The starting design is an antibody Fv modelled against EW093_15355, a UPF0102 protein from Spirochaetaceae. Every structure and outcome here comes from computation, not from an assay. Residues are numbered sequentially along each chain, not by an antibody scheme.

Target: MGSYEKGYSGESCACEYLKKKNYDIIKRNFRCRYGEVDIIIYKDGELAFVEVKTWDTLDSFDLSYVINRKKQKRITNASAVFLRDYKGEYTSIRFDVLLLKSNKTVFEYYTNIYMENGLP

Starting design: VH: EVQLVESGGGLVQPGGSLRLSCAASGFTISDYLIHWVRQAPGKGLEWVAYIIPSWEEEYYADSVKGRFTISADTSKNTAYLQMNSLRAEDTAVYYCARSRAMPFFLGGGEVYWGQGTLVTVSS VL: DIQMTQSPSSLSASVGDRVTITCRASQSVKIFLAWYQQKPGKAPKLLIYSASKLQSGVPSRFSGSRSGTDFTLTISSLQPEDFATYYCQQNFILSPPTFGQGTKVEIK

Structure prediction before any mutation:
């Protein structure tokens, strides 16, 4: 609760970045009983579920530690609930992480982070 | 390593009851979806039920609704299928299977099946 | 429940043949369809997930495709170890999954 304003502000910057990359923003701040997803985007038949994190000194080489198993579980839970009711057509889905600096600039955008073997 | 071991099958008369167990090892069942799937002799696969243990939600095939109850005991890392009012058409090998708790299917490497346990419903 | 209509129920083929098996869903399941292989006395083995994704360790001669509610499993060049029964399974998210009735592939 205490970080709502900060999270919302950073999320808006992430959405602007993604729009500049020609993604359609399908939903923001999707929440259900079992988890939440920050941004859901669409492009060329693919839905992406994006986690936005703010990091001042993140070493991008350490990405595998950015999303723990508990957070991964929450994102995938919420994504399932969203997809059950979603009427749009798609041919694939993926999960992404978008990293922001505290000055609200995009530091890195990592796509498809939950491959077959997943992150830890 | 991941294992699912079914037990509790046997011979039972029509109208009787039986409780199947699916003991899991190598993973925590609350992180996954646990299914029961059955196969009558010489017939195809029929999904029976699944449970999402972390959500405490259960879903059933129409053919077993009201007669079967799936449950999980996370402290014993075991899922159960309570079968009541058994009928001859319930005769089958019953498999326990694991899938991702959420069906994002990031890779089918998360799907595992047990060896099955035979249930025979006969007079 | 979503019904899966699988065809054919059986077929005879020779090693090296191209084999095609189809399933039709009674309503949209999007991409959430799997193909399984089962040999007598064994649990089913996953071949294809998400309609067209090959499971790790499955030979590349297996492929899956989707057109709307129609799904196809193709074996490009049948091998001796491929004689088995094949099932499609819809696993649409948070819905009761259902199987097709199966297709037995027999040696000619």
């Amino acid at each position: 609760m205490g970080s709502y304003e900060k999270g919302y502000s950073g999320e808006s910057c992430a959405c602007e970045y993604l729009k500049k990359k020609n993604y359609d923003i399908i939903k923001r701040n999707f929440r259900c009983r079992y988890g939440e997803v920050d941004i859901i985007i669409y492009k060329d038949g693919e839905l992406a579920f994006v986690e936005v994190k703010t990091w001042d000194t993140l070493d991008s080489f350490d990405l595998s530690y950015v999303i723990n198993r508990k957070k991964q579980k929450r994102i995938t839970n919420a994504s399932a609930v969203f997809l059950r009711d979603y009427k749009g057509e798609y041919t694939s889905i993926r999960f992404d992480v978008l990293l922001l600096k505290s000055n609200k600039t995009v530091f890195e955008y990592y796509t498809n982070i939950y491959m077959e073997n997943g992150l830890p | 390593e991941v294992q699912l071991v079914e037990s509790g099958g046997g011979l039972v008369q029509p109208g009787g009851s039986l409780r199947l167990s699916c003991a899991a090892s190598g993973f925590t069942i609350s992180d996954y979806l646990i299914h029961w799937v059955r196969q009558a002799p010489g017939k195809g696969l029929e999904w029976v039920a699944y449970i999402i243990p972390s959500w405490e939600e259960e879903y059933y095939a129409d053919s077993v609704k009201g007669r079967f109850t799936i449950s999980a005991d996370t402290s014993k890392n075991t899922a159960y299928l309570q079968m009541n009012s058994l009928r001859a058409e319930d005769t089958a090998v019953y498999y326990c299977a694991r899938s991702r708790a959420m069906p994002f299917f990031l890779g089918g490497g998360e799907v595992y099946w047990g060896q099955g346990t035979l249930v025979t419903v006969s007079s | 429940d979503i019904q899966m209509t699988q065809s054919p129920s059986s077929l005879s083929a020779s090693v090296g043949d191209r084999v095609t098996i189809t399933c039709r869903a009674s309503q949209s399941v999007k991409i959430f369809l799997a193909w399984y292989q089962q040999k007598p006395g064994k649990a089913p083995k996953l071949l294809i997930y998400s309609a067209s994704k090959l499971q790790s360790g499955v030979p590349s001669r297996f492929s899956g495709s989707r057109s709307g509610t129609d799904f196809t499993l193709t074996i490009s060049s049948l091998q001796p170890e491929d004689f088995a029964t094949y099932y499609c399974q819809q696993n649409f998210i948070l819905s009761p999954p259902t199987f097709g009735q199966g297709t037995k592939v027999e040696i000619k």

The Fv sits across a helical stretch of the target and the loops and strand beside it. VH Asp31 forms a salt bridge with target Lys73, while VH Trp55 and Glu57 meet target Tyr34. From CDR-H3, Met102 rests on target Ala80 and Phe104 on target Ile93. CDR-L1 engages the target loop from Lys87 to Thr91, and CDR-L3 covers target Ala80, Val81 and Arg84. Two VL framework residues join in, Tyr49 with target Glu116 and Arg66 with target Glu89.

This design is the first template. Each trial is compared with the current template, and only a predicted improvement replaces it.

## Trial 1: VH G107K

VH G107K, applied to this binder, yields predicted binding equivalent to the template's. Gly107 in CDR-H3 only grazes target Glu116. A lysine might pair with that carboxylate, but it makes no stable contact with the target. The template stays.

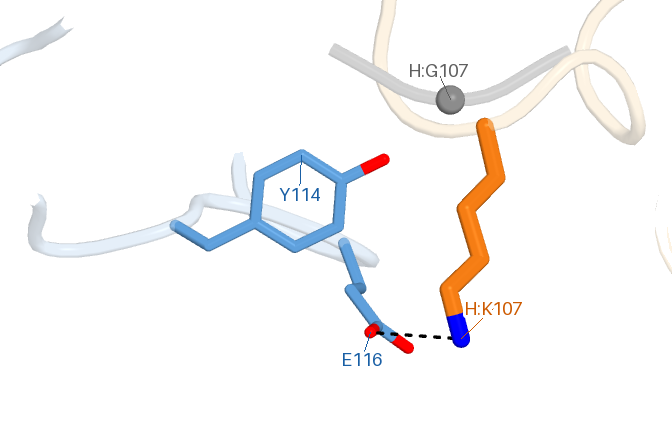
VH G107K near target Tyr114 and Glu116, with the old side chain gray, the new one orange and target residues blue. These views use one predicted model apiece and draw its polar contacts as dashes; the text follows the consensus of the predictions, so the two can differ.

## Trial 2: VH W55V

VH W55V probably impairs binding, and by a large predicted margin. Trp55 in CDR-H2 lies against target Tyr34 and Asn77; with valine, the Fv cannot be placed reliably. I infer that a short, branched side chain cannot replace the indole's reach and broad face. Trp55 stays.

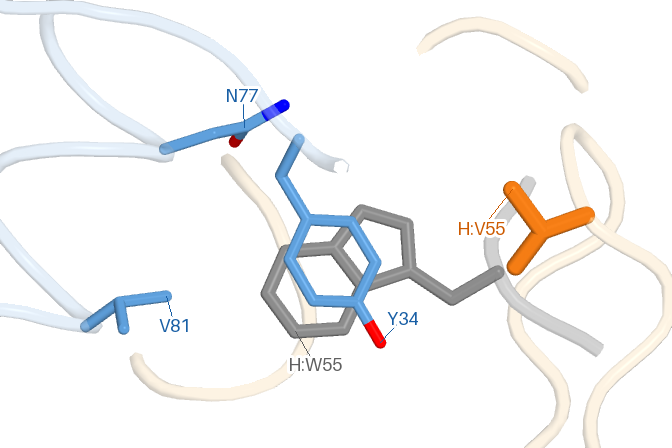
VH W55V with target Tyr34, Asn77 and Val81.

## Trial 3: VL K30Y and S56I

For VL K30Y with VL S56I, the prediction is a large regression from the template. Lys30 in CDR-L1 hydrogen-bonds to the backbone of target Lys87 and Gly88, pairs with Glu89 and lies along Tyr90. Ser56 in CDR-L2 has no lasting contact. The variant has no trustworthy pose and is dropped. I suspect the loss of lysine's charge and hydrogen bonds, though the mutations are not separated.

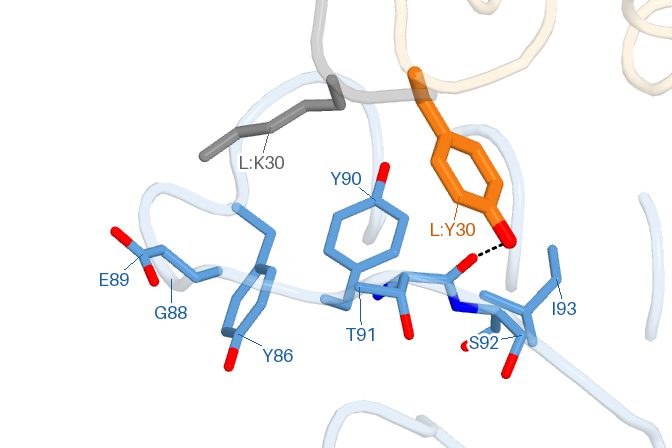
VL K30Y with target Tyr86 and the stretch from Gly88 to Ile93.

## Trial 4: VH S30G and VL F32L

By the model's reckoning, the variant with VH S30G and VL F32L is a weaker binder than the template. Ser30 in CDR-H1 just brushes target Lys73, while Phe32 in CDR-L1 packs against target Tyr90. The new pose is too uncertain to read. Losing an aromatic partner for Tyr90 could matter, as could glycine loosening CDR-H1. Neither mutation is kept.

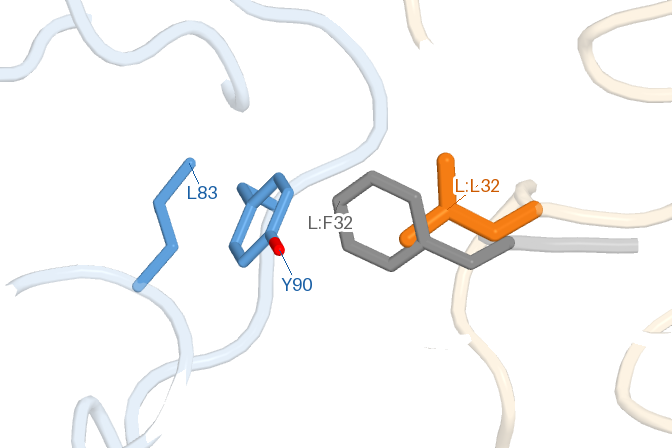
VL F32L with target Leu83 and Tyr90.

## Trial 5: VH D31Y and VL I31T

I'd call VH D31Y with VL I31T a heavy loser for predicted binding. Tyrosine removes the charge that pairs CDR-H1 with target Lys73. Threonine puts a smaller, more polar group where CDR-L1 leans on target Tyr90 and Thr91. Either could be costly, and no dependable pose emerges to help decide. The template stands.

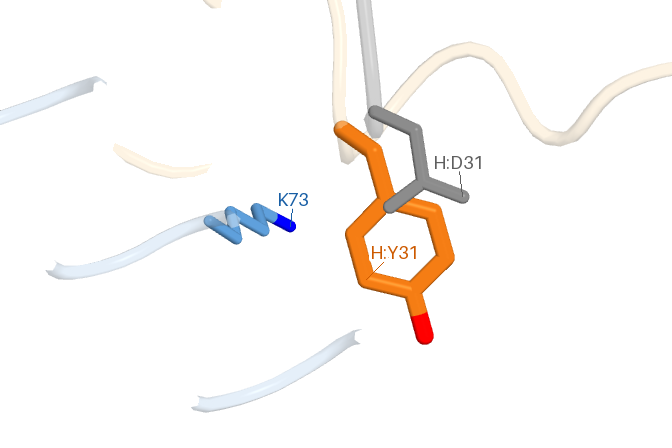
VH D31Y with target Lys73, the variant laid onto the earlier design's pose.

## Trial 6: VH S54I and VL K30N

Taken as a pair, VH S54I and VL K30N appear to disfavor binding strongly in the model. Ser54 in CDR-H2 is only marginally in touch with target Lys73. Asparagine at VL 30 can donate hydrogen bonds, but lacks lysine's length and its charge for target Glu89. The Fv's placement is again uncertain, and the pair is dropped. Two large losses now involve VL Lys30, which implicates it, although both include a second mutation.

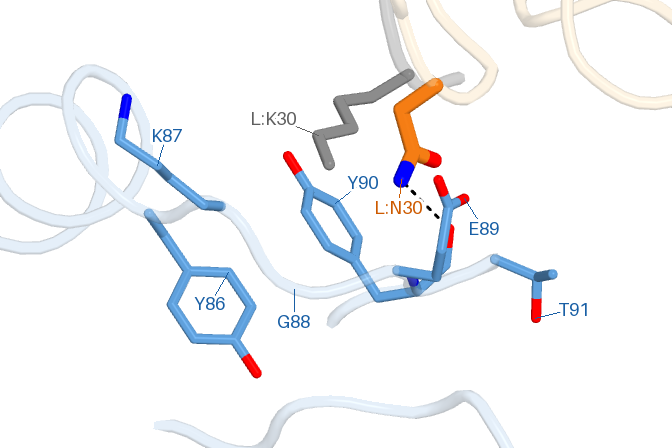
VL K30N with target residues Tyr86 through Thr91.

## Trial 7: VH M102G and VL Y49H

VH M102G and VL Y49H together yield a binder predicted to be about equal to the template. Methionine's packing on target Ala80 gives way to faint glycine contacts with Thr76, Asn77 and Ala80. VL His49 rests against target Glu116, where tyrosine made a hydrogen bond. The pose shifts, and VH Ser30 gains a backbone hydrogen bond with target Lys73. Either methionine contributes little or the other changes compensate. The template is unchanged.

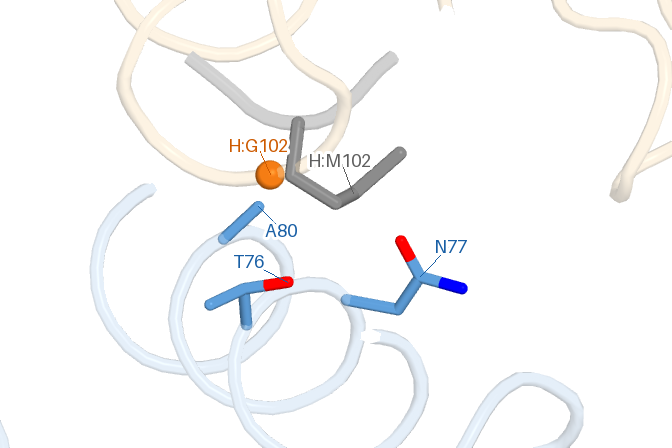
VH M102G with target Thr76, Asn77 and Ala80.

## Trial 8: VH M102L

VH M102L probably improves binding, according to the prediction. Where methionine packs only against target Ala80, leucine also reaches Leu83, Ile93 and Phe95, and VH Phe105 now settles on target Ile93. Branched, less flexible leucine seems to fit this hydrophobic patch between helix and strand better. That would also explain why methionine was dispensable in trial 7. This variant becomes the template.

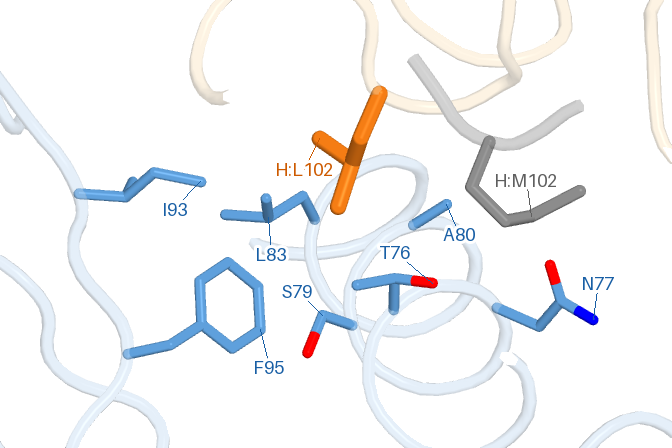
VH M102L with target Thr76, Asn77, Ser79, Ala80, Leu83, Ile93 and Phe95.

## Trial 9: VL F32P

VL F32P comes out as a predicted regression from the template. Proline loses the contact with target Tyr90, and the pose moves. VL Ile31 comes off target Tyr90 and Thr91, and VL Lys30 loses its hydrogen bond to the target Gly88 backbone. New packing of VL Lys30 on target Glu89 and VH Leu106 on target Phe95 does not make up for it. With trial 4, this suggests that the ring helps seat CDR-L1, though proline may also distort the loop. Phe32 stays.

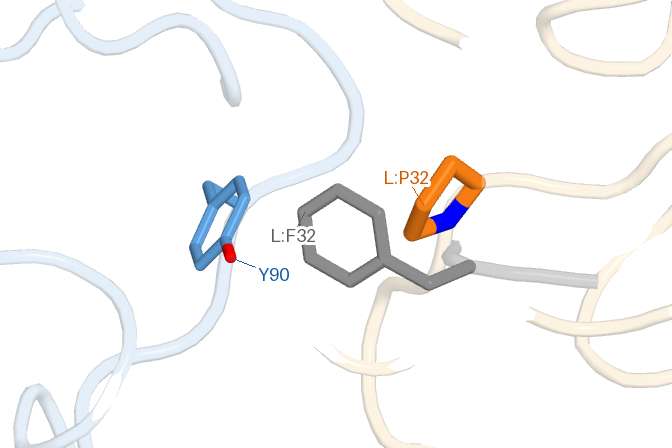
VL F32P with target Tyr90.

## Trial 10: VH F105H and L106S

By the model's reckoning, VH F105H with VH L106S binds more weakly than the template. Both make CDR-H3 more polar. His105 gives up phenylalanine's contact with target Ile93. Leu106 skims target Met115 and Glu116, and serine does no more than skim Tyr114 through Asn117. VH Ser30 gains a backbone hydrogen bond with target Lys73, but the lost hydrophobic surface presumably matters more. Neither is carried forward.

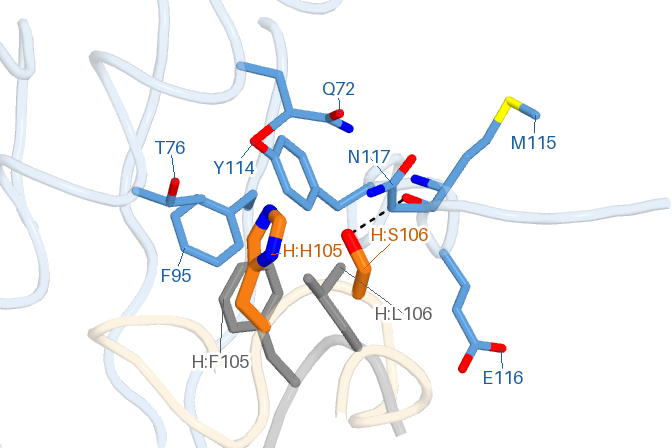
VH F105H and L106S with target Gln72, Thr76, Phe95 and Tyr114 through Asn117.

## Trial 11: VH W55T and L102W

I'd call VH W55T with VH L102W a loser for predicted binding, by a wide margin. No reliable pose is found. Threonine, like valine in trial 2, is probably too small to span target Tyr34 and Asn77. Tryptophan may overfill the patch around target Ala80, but losing VH Trp55 could explain the result alone. The template stays.

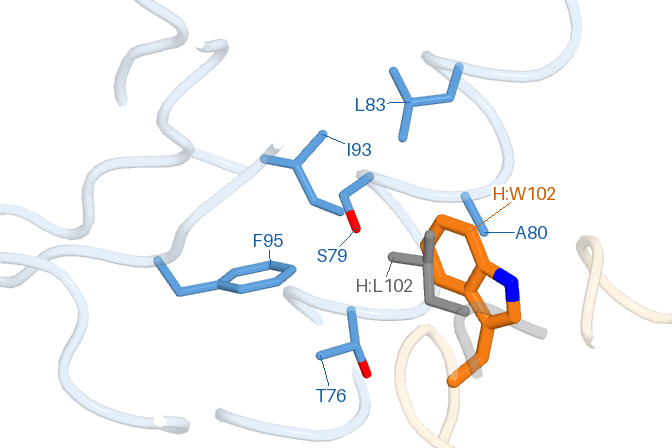
VH L102W with target Thr76, Ser79, Ala80, Leu83, Ile93 and Phe95.

## Trial 12: VH S30N and VL I93P

Taken together, VH S30N and VL I93P appear to favor binding, with a large predicted gain. VH Asn30 lightly touches target Lys73, where this template's serine has no stable contact. In CDR-L3, proline keeps isoleucine's contact with target Ala80 but leaves Arg84, which VL Phe92 now packs against. VL Ile31 also picks up target Ser92. Proline may fix the loop in a useful shape, but these modest changes hardly explain so large a gain, and neither mutation is isolated. Both enter the template.

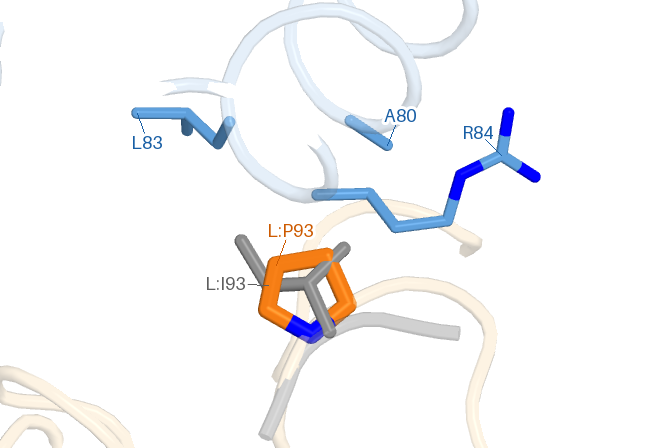
VL I93P with target Ala80, Leu83 and Arg84.

## Trial 13: VH D31N and VL F92L

VH D31N and VL F92L, applied to this template, yield a binder predicted to be looser. Both look conservative, yet neither new residue holds a contact. Asparagine lacks the charge for target Lys73, and leucine lacks the flat ring that lay against target Arg84. VH Arg100 now sits near target Lys73, a likely repulsion, and VL Arg66 loses its salt bridge with target Glu89. VH Trp55 gains target Val81, but other packing slips. The pair is dropped.

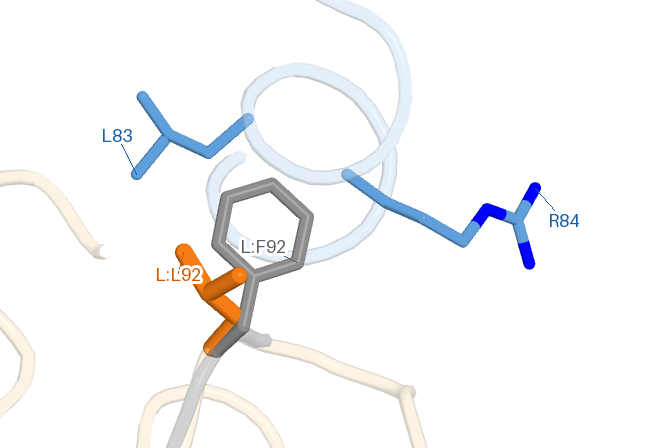
VL F92L with target Leu83 and Arg84.

## Trial 14: VH A101L and VL K53R

VH A101L with VL K53R probably improves binding, as modelled. Ala101 in CDR-H3 scarcely reaches target Asn77 and Ala80, whereas leucine packs against both and Thr76. In CDR-L2, arginine lies on target Met115, where lysine had no firm contact. VH Leu102 gains target Thr76, VH Phe105 trades target Ile93 for Thr76 and Tyr114, and VH Leu106 leaves target Tyr114. Fuller coverage of the helix is a plausible cause, though either mutation may contribute. Both join the template.

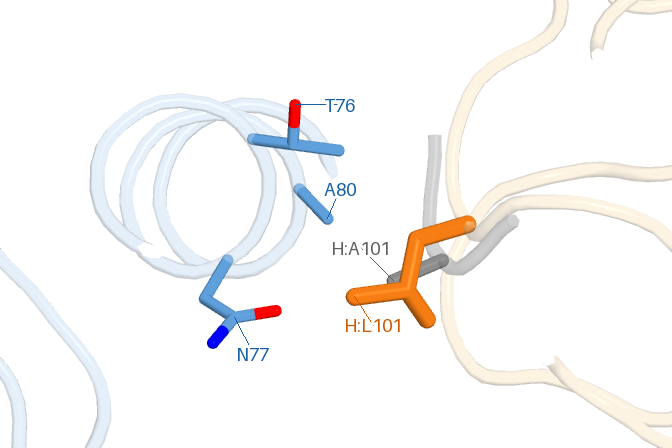
VH A101L with target Thr76, Asn77 and Ala80.

## Trial 15: VH G107K

For VH G107K on the current template, the prediction is essentially no change. Lysine again gives up glycine's slight touch on target Glu116 and finds no partner. One like-charge approach, VH Arg100 to target Arg69, disappears, and another, VH Glu110 to target Glu116, appears. VH Phe105 leaves target Tyr114 and VL Arg53 leaves target Met115, apparently at little net cost. Gly107 stays.

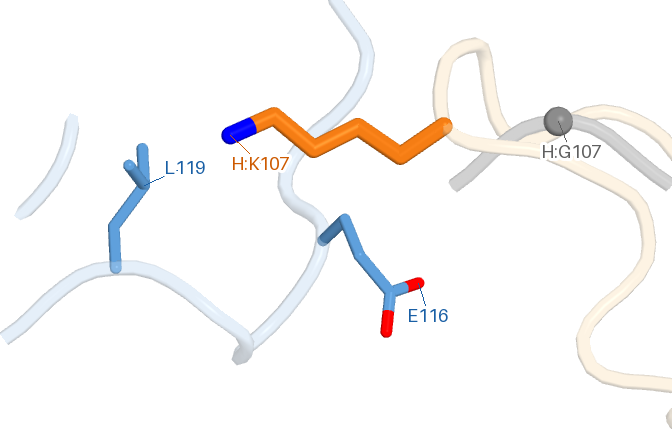
VH G107K with target Glu116 and Leu119.

## Trial 16: VH D31S and VL I31Y

By the model's reckoning, VH D31S with VL I31Y is a weaker binder than the template. Serine replaces the salt bridge to target Lys73 with a backbone hydrogen bond. Tyrosine keeps isoleucine's contacts with target Tyr90, Thr91 and Ser92, but misses Ile93. VL Arg66 loses a hydrogen bond to the target Tyr90 backbone, and VL Arg53 leaves target Met115. All three replacements of VH Asp31 accompany predicted losses, so its charge probably matters, though none is tested alone. Neither mutation is kept.

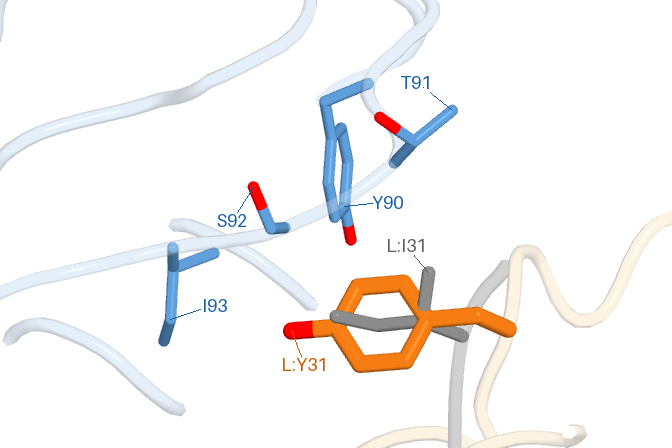
VL I31Y with target Tyr90, Thr91, Ser92 and Ile93.

## What the target wants

The best design is the template from trial 14, carrying VH S30N, A101L and M102L with VL K53R and I93P. Its interface is modelled with confidence, and its predicted binding is far better than the starting design's.

Final design: VH: EVQLVESGGGLVQPGGSLRLSCAASGFTINDYLIHWVRQAPGKGLEWVAYIIPSWEEEYYADSVKGRFTISADTSKNTAYLQMNSLRAEDTAVYYCARSRLLPFFLGGGEVYWGQGTLVTVSS VL: DIQMTQSPSSLSASVGDRVTITCRASQSVKIFLAWYQQKPGKAPKLLIYSASRLQSGVPSRFSGSRSGTDFTLTISSLQPEDFATYYCQQNFPLSPPTFGQGTKVEIK

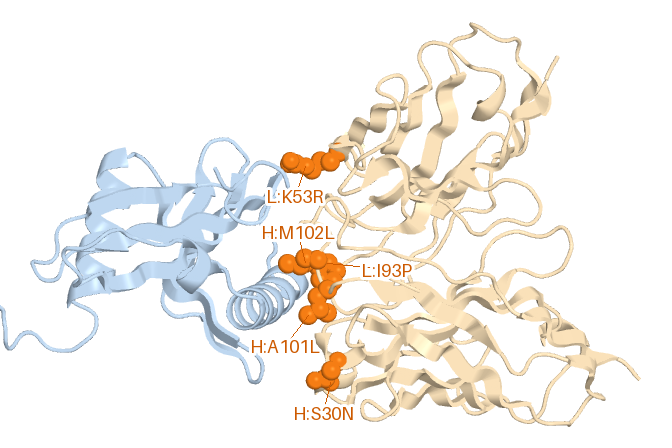
The whole final complex, target pale blue and binder pale orange, with side chains that differ from the start as orange spheres.

The predictions favor hydrophobic side chains over the target helix from Thr76 to Leu83, supplied by leucines at VH 101 and 102 and phenylalanine at VH 105. Of the gains, only M102L is shown by itself. They favor aromatic rings at VH Trp55 against target Tyr34 and Asn77, at VL Phe32 against target Tyr90 and, less certainly, at VL Phe92 against target Arg84. VL Pro93 and VH Asn30 are favored as a pair, as are VL Arg53 and VH Leu101.

Around that core, the predictions favor complementary charges, with aspartate at VH 31 for target Lys73 and lysine at VL 30 for the target's Lys87 to Glu89 loop. Isoleucine suits VL 31 beside them, though the evidence at all three positions comes from paired mutations. The changes to avoid are shrinking those aromatics, neutralizing those charges and making VH 105 and 106 polar together. Lysine at VH 107 offers no predicted gain, even with an acidic target residue nearby.